The target is methionine--tRNA ligase, or possibly one domain of it.

Target sequence: MESQQQQAAPAAQQPAAAPAPIPATITYDDFAKLALRVATIVEAAAIEKSKKLLRLQIDLGNNERRQILAGIKEHYAPEQLVGRQIVVIANLAPREVIKGETSYGMLLAAHDAATGKVILVAPSDVAGPGSKVS

Starting nanobody (numbered sequentially along the chain, as is the target): QVQLQESGGGLVQPGGSLRLSCIASGRTSSLYFMGWFRQVPGKERTFVSGILWAFGITYYVNSVKGRFTISRDRAKNTVYLQMNSLKPEDTAVYYCAALLILDPKQYWGQGTQVTVSS

Computed backbone of the complex, before any changes:
């Protein structure tokens, strides 16, 4: 068995978080089940009862708007988000993430272990809202 | 980087109209989104209207739909906000905002006061 490298810093600090192992392989058909889409954030608001959640209204194109909840409050002020594009999974089952607040999708974000930052995944250039991501 | 300059604010009676303008200068070839926010003293700055620059797709907060119209002139790097049927609750400092492609920073103008007299 290969020995694990110690990643602890000073004694008071937790061990460095390693990225989760890559799960077992999936088929192309498994990936094809995901409805990944570009969306434009059109409203953003803090949820009073939550230290982590923002309520976002997103434009998925073709007059489709919906609400999603995102655990990005510690990283983004609501005013920074309006107008930005993100990548969302649009066919995730609805979830009541906190009482009275239902999320109808999920944005993608990178969790940068070196900085602790949460960085939104976005197209590199502006795309039509609702554009398929594959 | 871009610089934003607003104009067109002023004093108007209820039911009146104003047209705000915002000219962008600097790295305008990367404009992604331009819009308007407003701030009432003692409250947070809130979104009013915006336009996805290349696509011309417009967005409005519900309280201004049907009364405010946003438009752009891409040749002049200018966004306009036509404000009709103004109400006292529209009184605020209006700020122009812009986003640029591949730039996490949000850019702001200095603001222009709109006052709707009661």
């Amino acid at each position: 068995m290969e020995s694990q490298q110690q990643q602890a810093a000073p004694a008071a600090q937790q061990p460095a978080a390693a990225p989760a192992p890559i799960p077992a392989t999936i088929t192309y058909d498994d990936f094809a089940k995901l409805a990944l889409r570009v969306a434009t954030i059109v409203e953003a608001a803090a949820i009073e009862k939550s230290k982590k959640l923002l309520r976002l209204q997103i434009d998925l194109g073709n007059n489709e708007r919906r609400q999603i909840l995102a655990g990005i409050k510690e990283h983004y002020a609501p005013e920074q988000l309006v107008g930005r594009q993100i990548v969302v999974i649009a066919n995730l089952a609805p979830r009541e993430v906190i009482k009275g607040e239902t999320s109808y999708g999920m944005l993608l974000a990178a969790h940068d272990a070196a900085t602790g930052k949460v960085i939104l995944v976005a197209p590199s250039d502006v795309a039509g809202p609702g554009s398929k991501v594959s | 980087q871009v610089q934003l300059q607003e104009s067109g604010g002023g004093l108007v009676q209820p039911g009146g109209s104003l047209r705000l303008s915002c000219i962008a200068s600097g790295r305008t070839s990367s404009l992604y989104f331009m819009g308007w926010f407003r701030q009432v003293p003692g409250k947070e700055r809130t979104f009013v209207s915006g336009i996805l620059w290349a696509f011309g797709i417009t967005y409005y907060v519900n309280s201004v739909k049907g009364r405010f119209t946003i438009s752009r002139d891409r040749a002049k790097n200018t966004v306009y906000l036509q404000m009709n049927s103004l109400k006292p609750e529209d009184t605020a400092v209006y700020y122009c905002a812009a986003l640029l492609i591949l730039d996490p920073k949000q850019y702001w103008g200095q603001g222009t006061q709109v006052t709707v007299s009661s």

All structures and changes in binding described here were predicted by computation, not observed in experiments.

## Round 1

Leu31Ile in CDR1 and Phe55Tyr in CDR2 were predicted to be tolerated, with essentially no change in rank, and the starting design remained the template. Position 31 had no lasting contact with either side chain. Tyr55 kept the phenylalanine's contacts with the target loop at Val126, Ala127 and Gly128, and added a hydrogen bond to the Gly128 backbone. Binder Tyr32, however, lost its packing and hydrogen bond with target Gln85, which may have offset that gain.

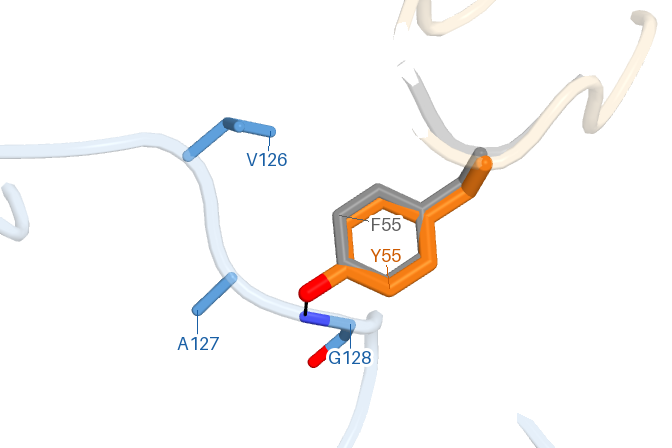
Phe55Tyr beside target Val126, Ala127 and Gly128, with the old side chain in gray, the new one in orange and target residues in blue. Each close-up shows one of several predicted models, with close polar atoms joined by dashes; the description keeps to bonds found in a majority of the models.

## Round 2

With Ser30Arg in CDR1 and Phe55Ile, predicted binding was weaker, and neither edit was kept. Position 30 made no persistent contact before or after. The shorter, branched Ile55 retained target Val126 but no longer reached Ala127 or Gly128, and binder Leu52 also lost Val126. Reduced coverage of this loop may have mattered in this template, although the two edits were not separated.

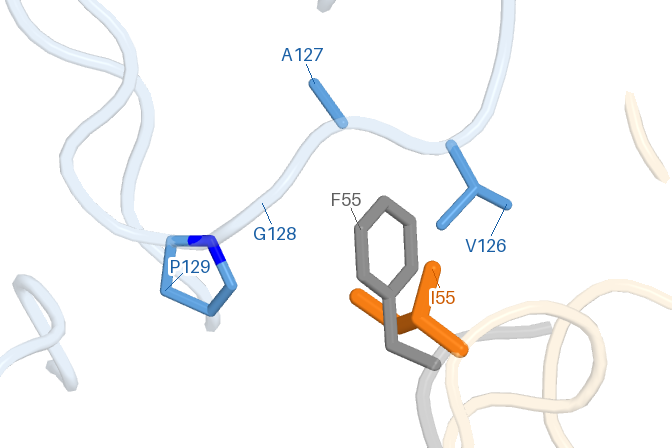
Phe55Ile with target Val126, Ala127, Gly128 and Pro129.

## Round 3

The CDR3 edits Ile101Thr and Gln106Asn were predicted to stabilize the complex, and this variant became the template. Thr101 lay against target Asp125, as isoleucine had. Asn106, one methylene shorter than glutamine, preserved the hydrogen bond to the backbone of target Glu79 and added one to target Arg84. The backbones of binder Asp103 and Lys105 also gained hydrogen bonds to Arg84, whose guanidinium group can donate to several acceptors at once. This network plausibly outweighed the loss of binder Tyr32's contacts with target Gln85.

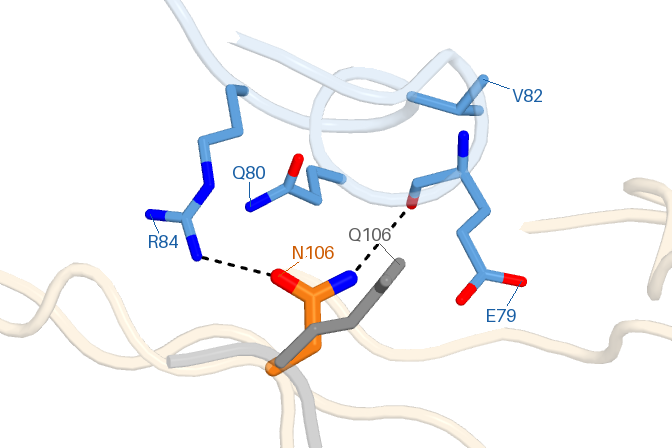
Gln106Asn with target Glu79, Gln80, Val82 and Arg84.

## Round 4

A variant carrying Tyr32Leu in CDR1 and Phe55Leu ranked worse than the template and was dropped. Tyr32 had rested on target Arg84 and Val126, whereas Leu32 rested on Gln85 and Val126. Leu55 only grazed the target loop from Val126 to Pro129, part of which the phenyl ring had covered. The looser fit was a possible cause, but either edit could have contributed.

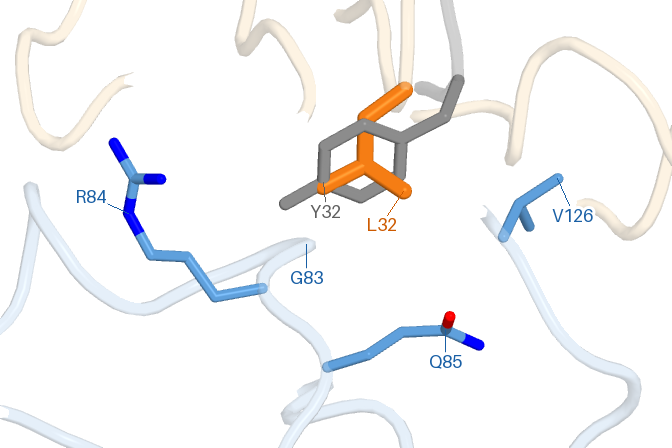
Tyr32Leu with target Gly83, Arg84, Gln85 and Val126.

## Round 5

Tyr59Gln in CDR2 and Pro104Trp in CDR3 were predicted to be severely damaging, so the template was retained. The variant could not be placed reliably on the target. In the template, the ring of binder Tyr59 lay on the target strand residues Thr40, Val42 and Asp59 and hydrogen-bonded to Asp59, while the backbone of binder Pro104 bonded to target Arg84. Glutamine lacks the flat ring, and replacing proline with bulky tryptophan could have reshaped CDR3.

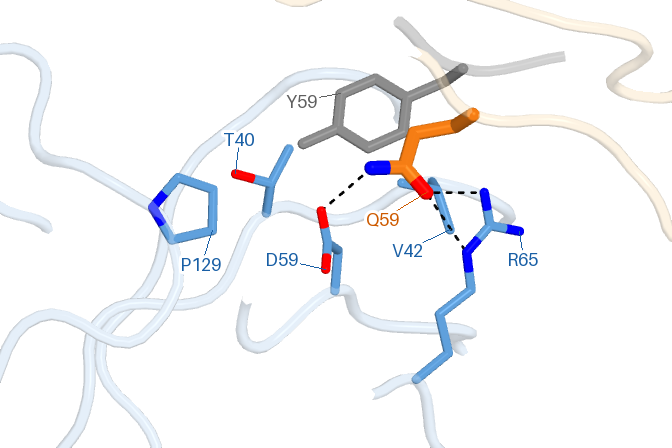
Tyr59Gln with target Thr40, Val42, Asp59, Arg65 and Pro129.

## Round 6

Predicted binding was weaker after Phe55Gln and the CDR3 edit Lys105Gln, and the pair was discarded. Polar Gln55 kept contact with target Val126 but gave up Ala127 and Gly128. Gln105 only brushed target Arg84, to which the Lys105 backbone had been hydrogen-bonded. Because that bond did not use the lysine side chain, its loss suggested a small shift in the loop.

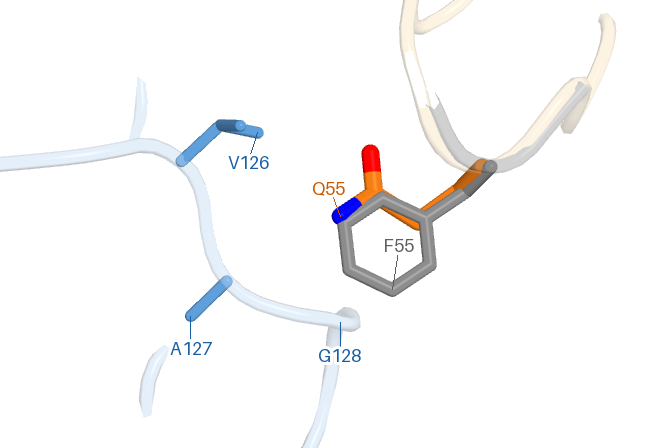
Phe55Gln with target Val126, Ala127 and Gly128.

## Round 7

The neighboring CDR1 edits Tyr32Trp and Phe33Ile ranked far worse and were not adopted. No dependable binding mode emerged. Tyr32 had contacted target Arg84 and Val126, and Phe33 had covered target Gly83. Glycine leaves the strand backbone exposed, a surface that a flat ring may suit better than branched isoleucine. Crowding by the larger tryptophan was also possible.

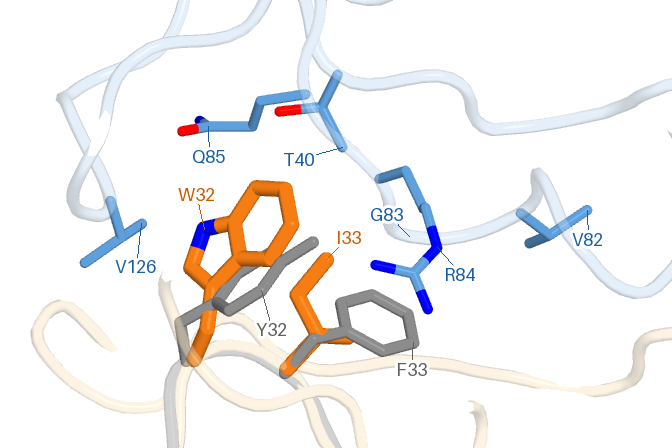
Tyr32Trp and Phe33Ile laid onto the template's pose, with target Thr40, Val82, Gly83, Arg84, Gln85 and Val126.

## Round 8

Tyr59Asn together with Thr101Ser was predicted to destabilize the complex greatly, leaving the template unchanged. The nanobody's position became too uncertain to assign contacts. Asparagine can form hydrogen bonds, but was probably too short to replace tyrosine across target Thr40, Val42 and Asp59. Serine removed only a methyl group from the residue beside target Asp125, though its effect could not be excluded.

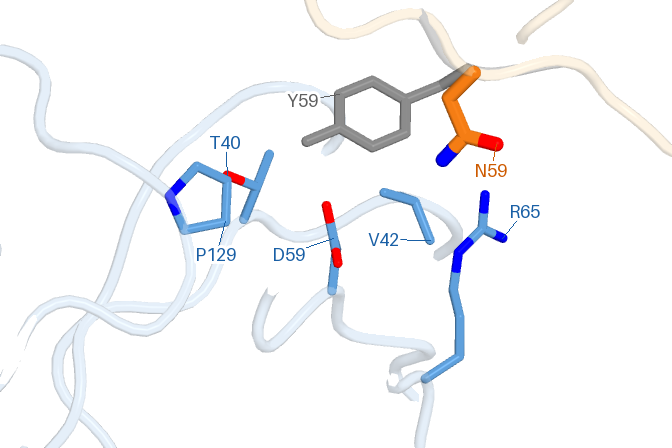
Tyr59Asn laid onto the template's pose, with target Thr40, Val42, Asp59, Arg65 and Pro129.

## Round 9

For Tyr59Glu with Asn106Tyr, predicted binding was much weaker, and both edits were set aside. Again there was no reliable pose. Binder Glu59 removed the ring and would have brought a negative charge near target Asp59. Tyr106 put a large aromatic group where a small amide had linked the backbone of target Glu79 with Arg84. Either change could have disrupted the interface.

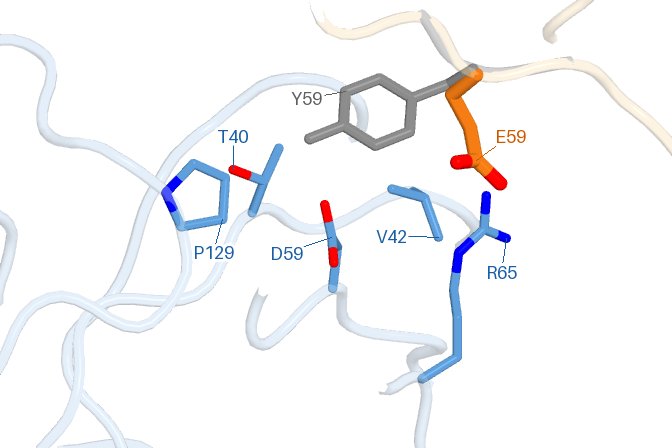
Tyr59Glu laid onto the template's pose, with target Thr40, Val42, Asp59, Arg65 and Pro129.

## Round 10

Ser30Arg combined with Tyr32Ser was predicted to be advantageous, giving a new template. Arg30, like the serine before it, had no lasting contact with the target. Ser32 gave up the tyrosine's packing on target Arg84 and only skimmed Val126. These contacts did not explain the gain, but they indicated that the ring at position 32 was dispensable.

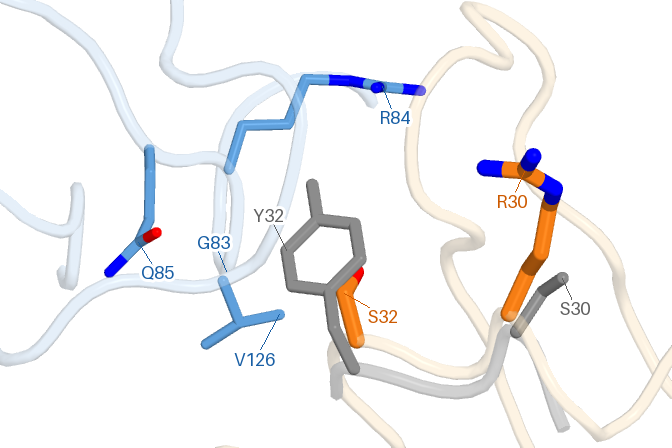
Tyr32Ser and Ser30Arg with target Gly83, Arg84, Gln85 and Val126.

## Round 11

The CDR3 edits Leu102Gly and Asn106Gln ranked worse and were not carried forward. Glycine removed the leucine's contact with target Ser124 and probably made the loop more flexible. Gln106 still bonded to the backbone of target Glu79 and lay against Gln80, but lost the hydrogen bond to Arg84. A salt bridge between binder framework Arg45 and target Glu79 also disappeared. As in round 3, the shorter amide at position 106 belonged to the better-ranked design.

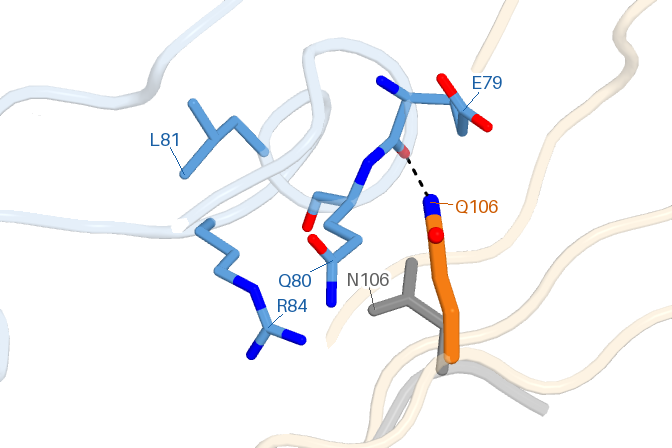
Asn106Gln with target Glu79, Gln80, Leu81 and Arg84.

## Round 12

Arg30Gly and Thr101Ile left predicted binding about the same, and the template stood. Neither residue at position 30 held a steady contact. Ile101 touched target Val126 in addition to Asp125, without a net benefit for the pair. Unless the edits canceled each other, neither Arg30 nor Thr101 was essential here, hinting that their partner edits had mattered more in rounds 3 and 10.

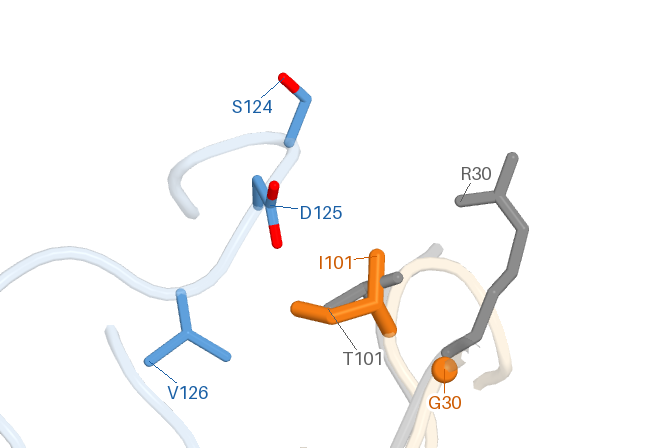
Thr101Ile and Arg30Gly with target Ser124, Asp125 and Val126.

## Round 13

Predicted binding was stronger with Phe55Ile and the CDR3 edit Leu100Tyr, and both entered the template. Ile55 again kept only target Val126, and position 100 made no persistent contact before or after. Elsewhere, binder Arg30 formed a salt bridge with target Asp125, and binder Tyr59 gained a hydrogen bond to target Thr40. Phe55Ile had been part of a weaker-ranked pair in round 2, so its effect may have depended on context, or Tyr100 may have compensated indirectly.

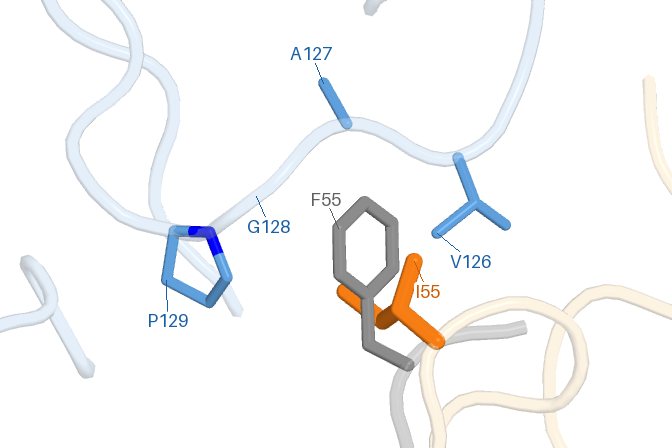
Phe55Ile with target Val126, Ala127, Gly128 and Pro129.

## Round 14

A variant with Leu31Arg in CDR1 and Ile57Val in CDR2 ranked better and replaced the template. Position 31 remained without steady contact. Ile57 had packed against target Pro129, whereas the smaller valine only grazed Pro129 and Asp59.

The new contacts were in CDR3: the Tyr100 backbone bonded to target Arg84, and Thr101 settled against target Ser124 and bonded to its backbone. Meanwhile, binder Arg30 lost its salt bridge to target Asp125, framework Phe37 left target Glu79, and Leu102 loosened from Ser124. A reseating of CDR3 may have accounted for the gain, but it could not be traced to one edit.

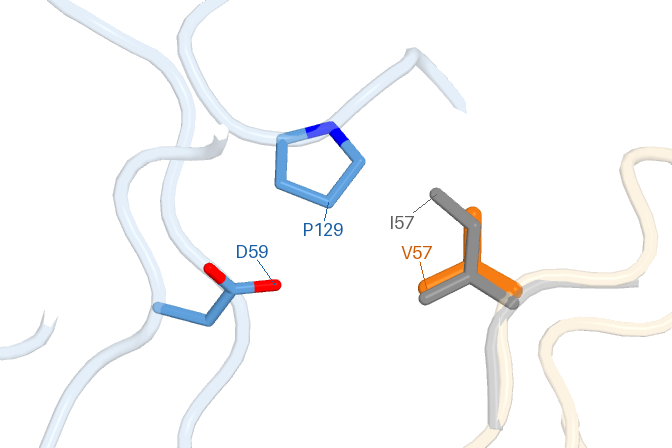
Ile57Val with target Asp59 and Pro129.

## Round 15

Leu52His in CDR2 and Asn106Trp were predicted to be highly damaging and were rejected. No trustworthy pose was obtained. Leu52 had fitted against target Val126 and Pro129, a nonpolar surface that probably suited a polar imidazole poorly. Tryptophan at position 106 was much larger than asparagine and lacked the amide oxygen that could accept a hydrogen bond from target Arg84.

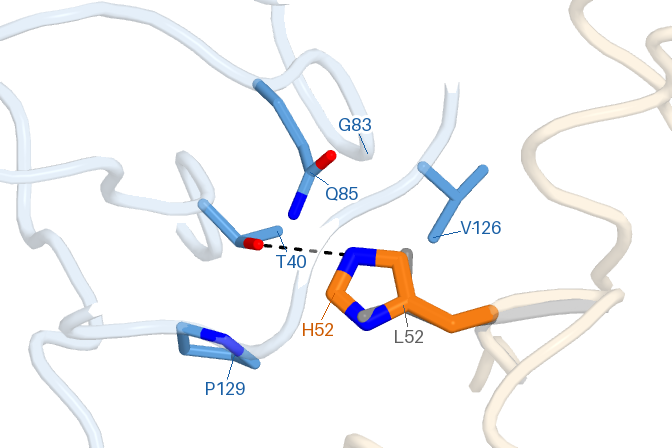
Leu52His with target Thr40, Gly83, Gln85, Val126 and Pro129.

## Round 16

Tyr59Met with Asn106Lys ranked far worse, and the template was kept. Met59 still covered target Thr40 and Val42, but lost the hydrogen bonds to Thr40 and Asp59 and the packing on Asp59. Lys106 bonded to the backbones of target Glu79 and Val82 and touched Gln80, but no longer bonded to Arg84, which shares its positive charge.

The backbones of binder Tyr100 and Lys105 also released Arg84, and the salt bridge from binder Arg45 to target Glu79 broke. New contacts from binder Val57 to target Pro129, and from the binder Tyr60 backbone to target Arg65, apparently could not make up for these polar losses.

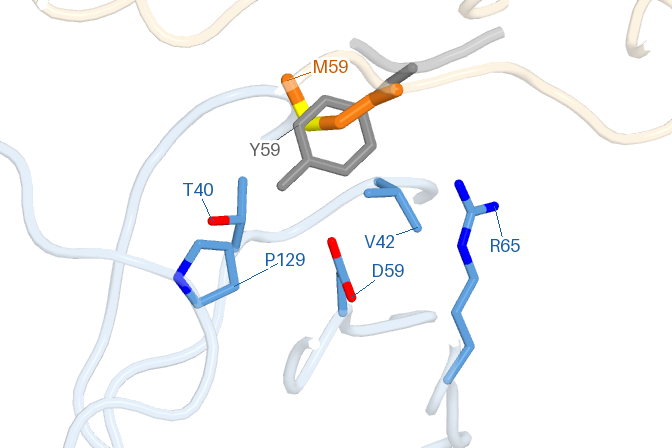
Tyr59Met with target Thr40, Val42, Asp59, Arg65 and Pro129.

## Round 17

Arg31Val and Leu102Arg were predicted to destabilize the complex and were not retained. Position 31 had no lasting contact in either form. Leu102 had lightly touched target Ser124, while Arg102 found no steady partner, and binder Leu52 gained contact with target Gln85. These small changes offered no clear explanation for the decline.

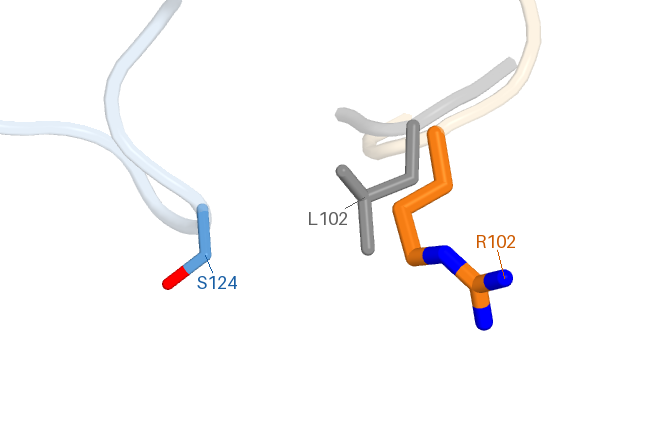
Leu102Arg beside target Ser124.

## Round 18

With Phe33Ser and Leu52Phe, predicted binding was far weaker, and the template was left as it was. The variant had no well-defined position on the target. Serine removed the ring that covered target Gly83, and phenylalanine may have been too bulky for the leucine's place against target Val126 and Pro129. The result echoed rounds 7 and 15 without isolating either position.

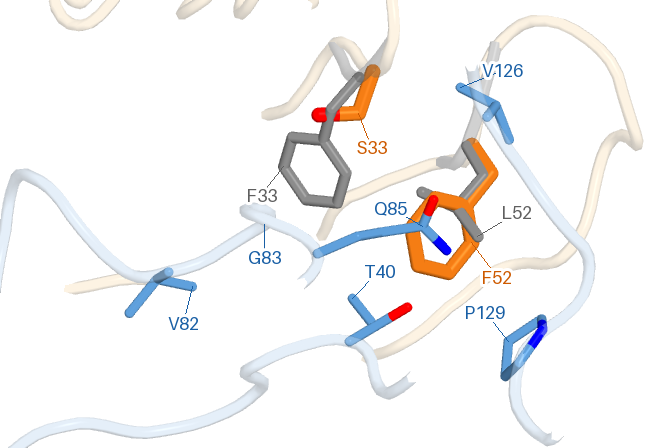
Leu52Phe and Phe33Ser laid onto the template's pose, with target Thr40, Val82, Gly83, Gln85, Val126 and Pro129.

## Final design

The best design was the template from round 14, which ranked far better than the start and had a confidently predicted interface. It carried Ser30Arg, Leu31Arg, Tyr32Ser, Phe55Ile, Ile57Val, Leu100Tyr, Ile101Thr and Gln106Asn.

Final sequence: QVQLQESGGGLVQPGGSLRLSCIASGRTSRRSFMGWFRQVPGKERTFVSGILWAIGVTYYVNSVKGRFTISRDRAKNTVYLQMNSLKPEDTAVYYCAALYTLDPKNYWGQGTQVTVSS

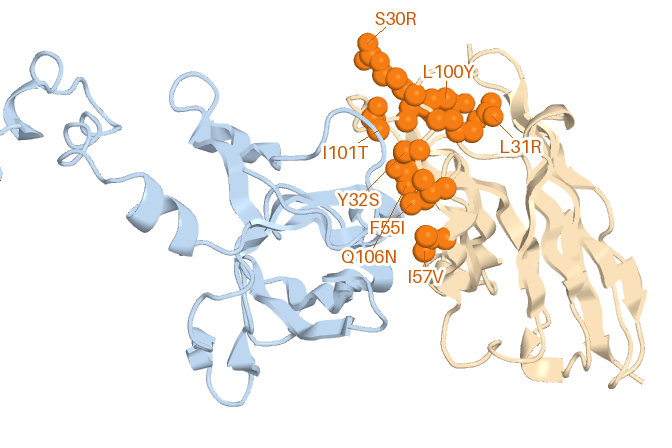
The whole final complex, with the target in pale blue, the binder in pale orange and side chains that differ from the start as orange spheres.

## What the predictions favored

The predictions favored a CDR3 that surrounded target Arg84 with hydrogen bonds, from the backbones of binder Tyr100, Asp103, Pro104 and Lys105 and from a short amide at position 106. Asn106 also engaged the backbone of target Glu79, and Thr101 that of target Ser124. At binder position 59 they favored tyrosine, with a ring to cover target Thr40 and Val42 and a hydroxyl to bond to Thr40 and Asp59.

The favored nonpolar contacts were an aromatic ring at binder position 33 over target Gly83, and leucine at position 52 against target Val126 and Pro129. Binder Leu99 lay on target Gly83 and Arg84, and framework Phe37 and Phe47 on target Val82. Framework Arg45 and Trp108 met target Glu79 through a salt bridge and packing, respectively. Binder positions 32, 55 and 57 could accommodate smaller side chains in the right context. Binder Lys65 remained near the like-charged target Arg65, an untested possible liability.

The predictions argued against replacing binder Tyr59, Phe33 or Leu52, and against aromatic or positively charged residues at position 106, since every such variant ranked far worse. Replacing Leu102 with glycine or arginine accompanied smaller declines. All edits were made in pairs, so these preferences were inferred from recurring patterns rather than established one residue at a time.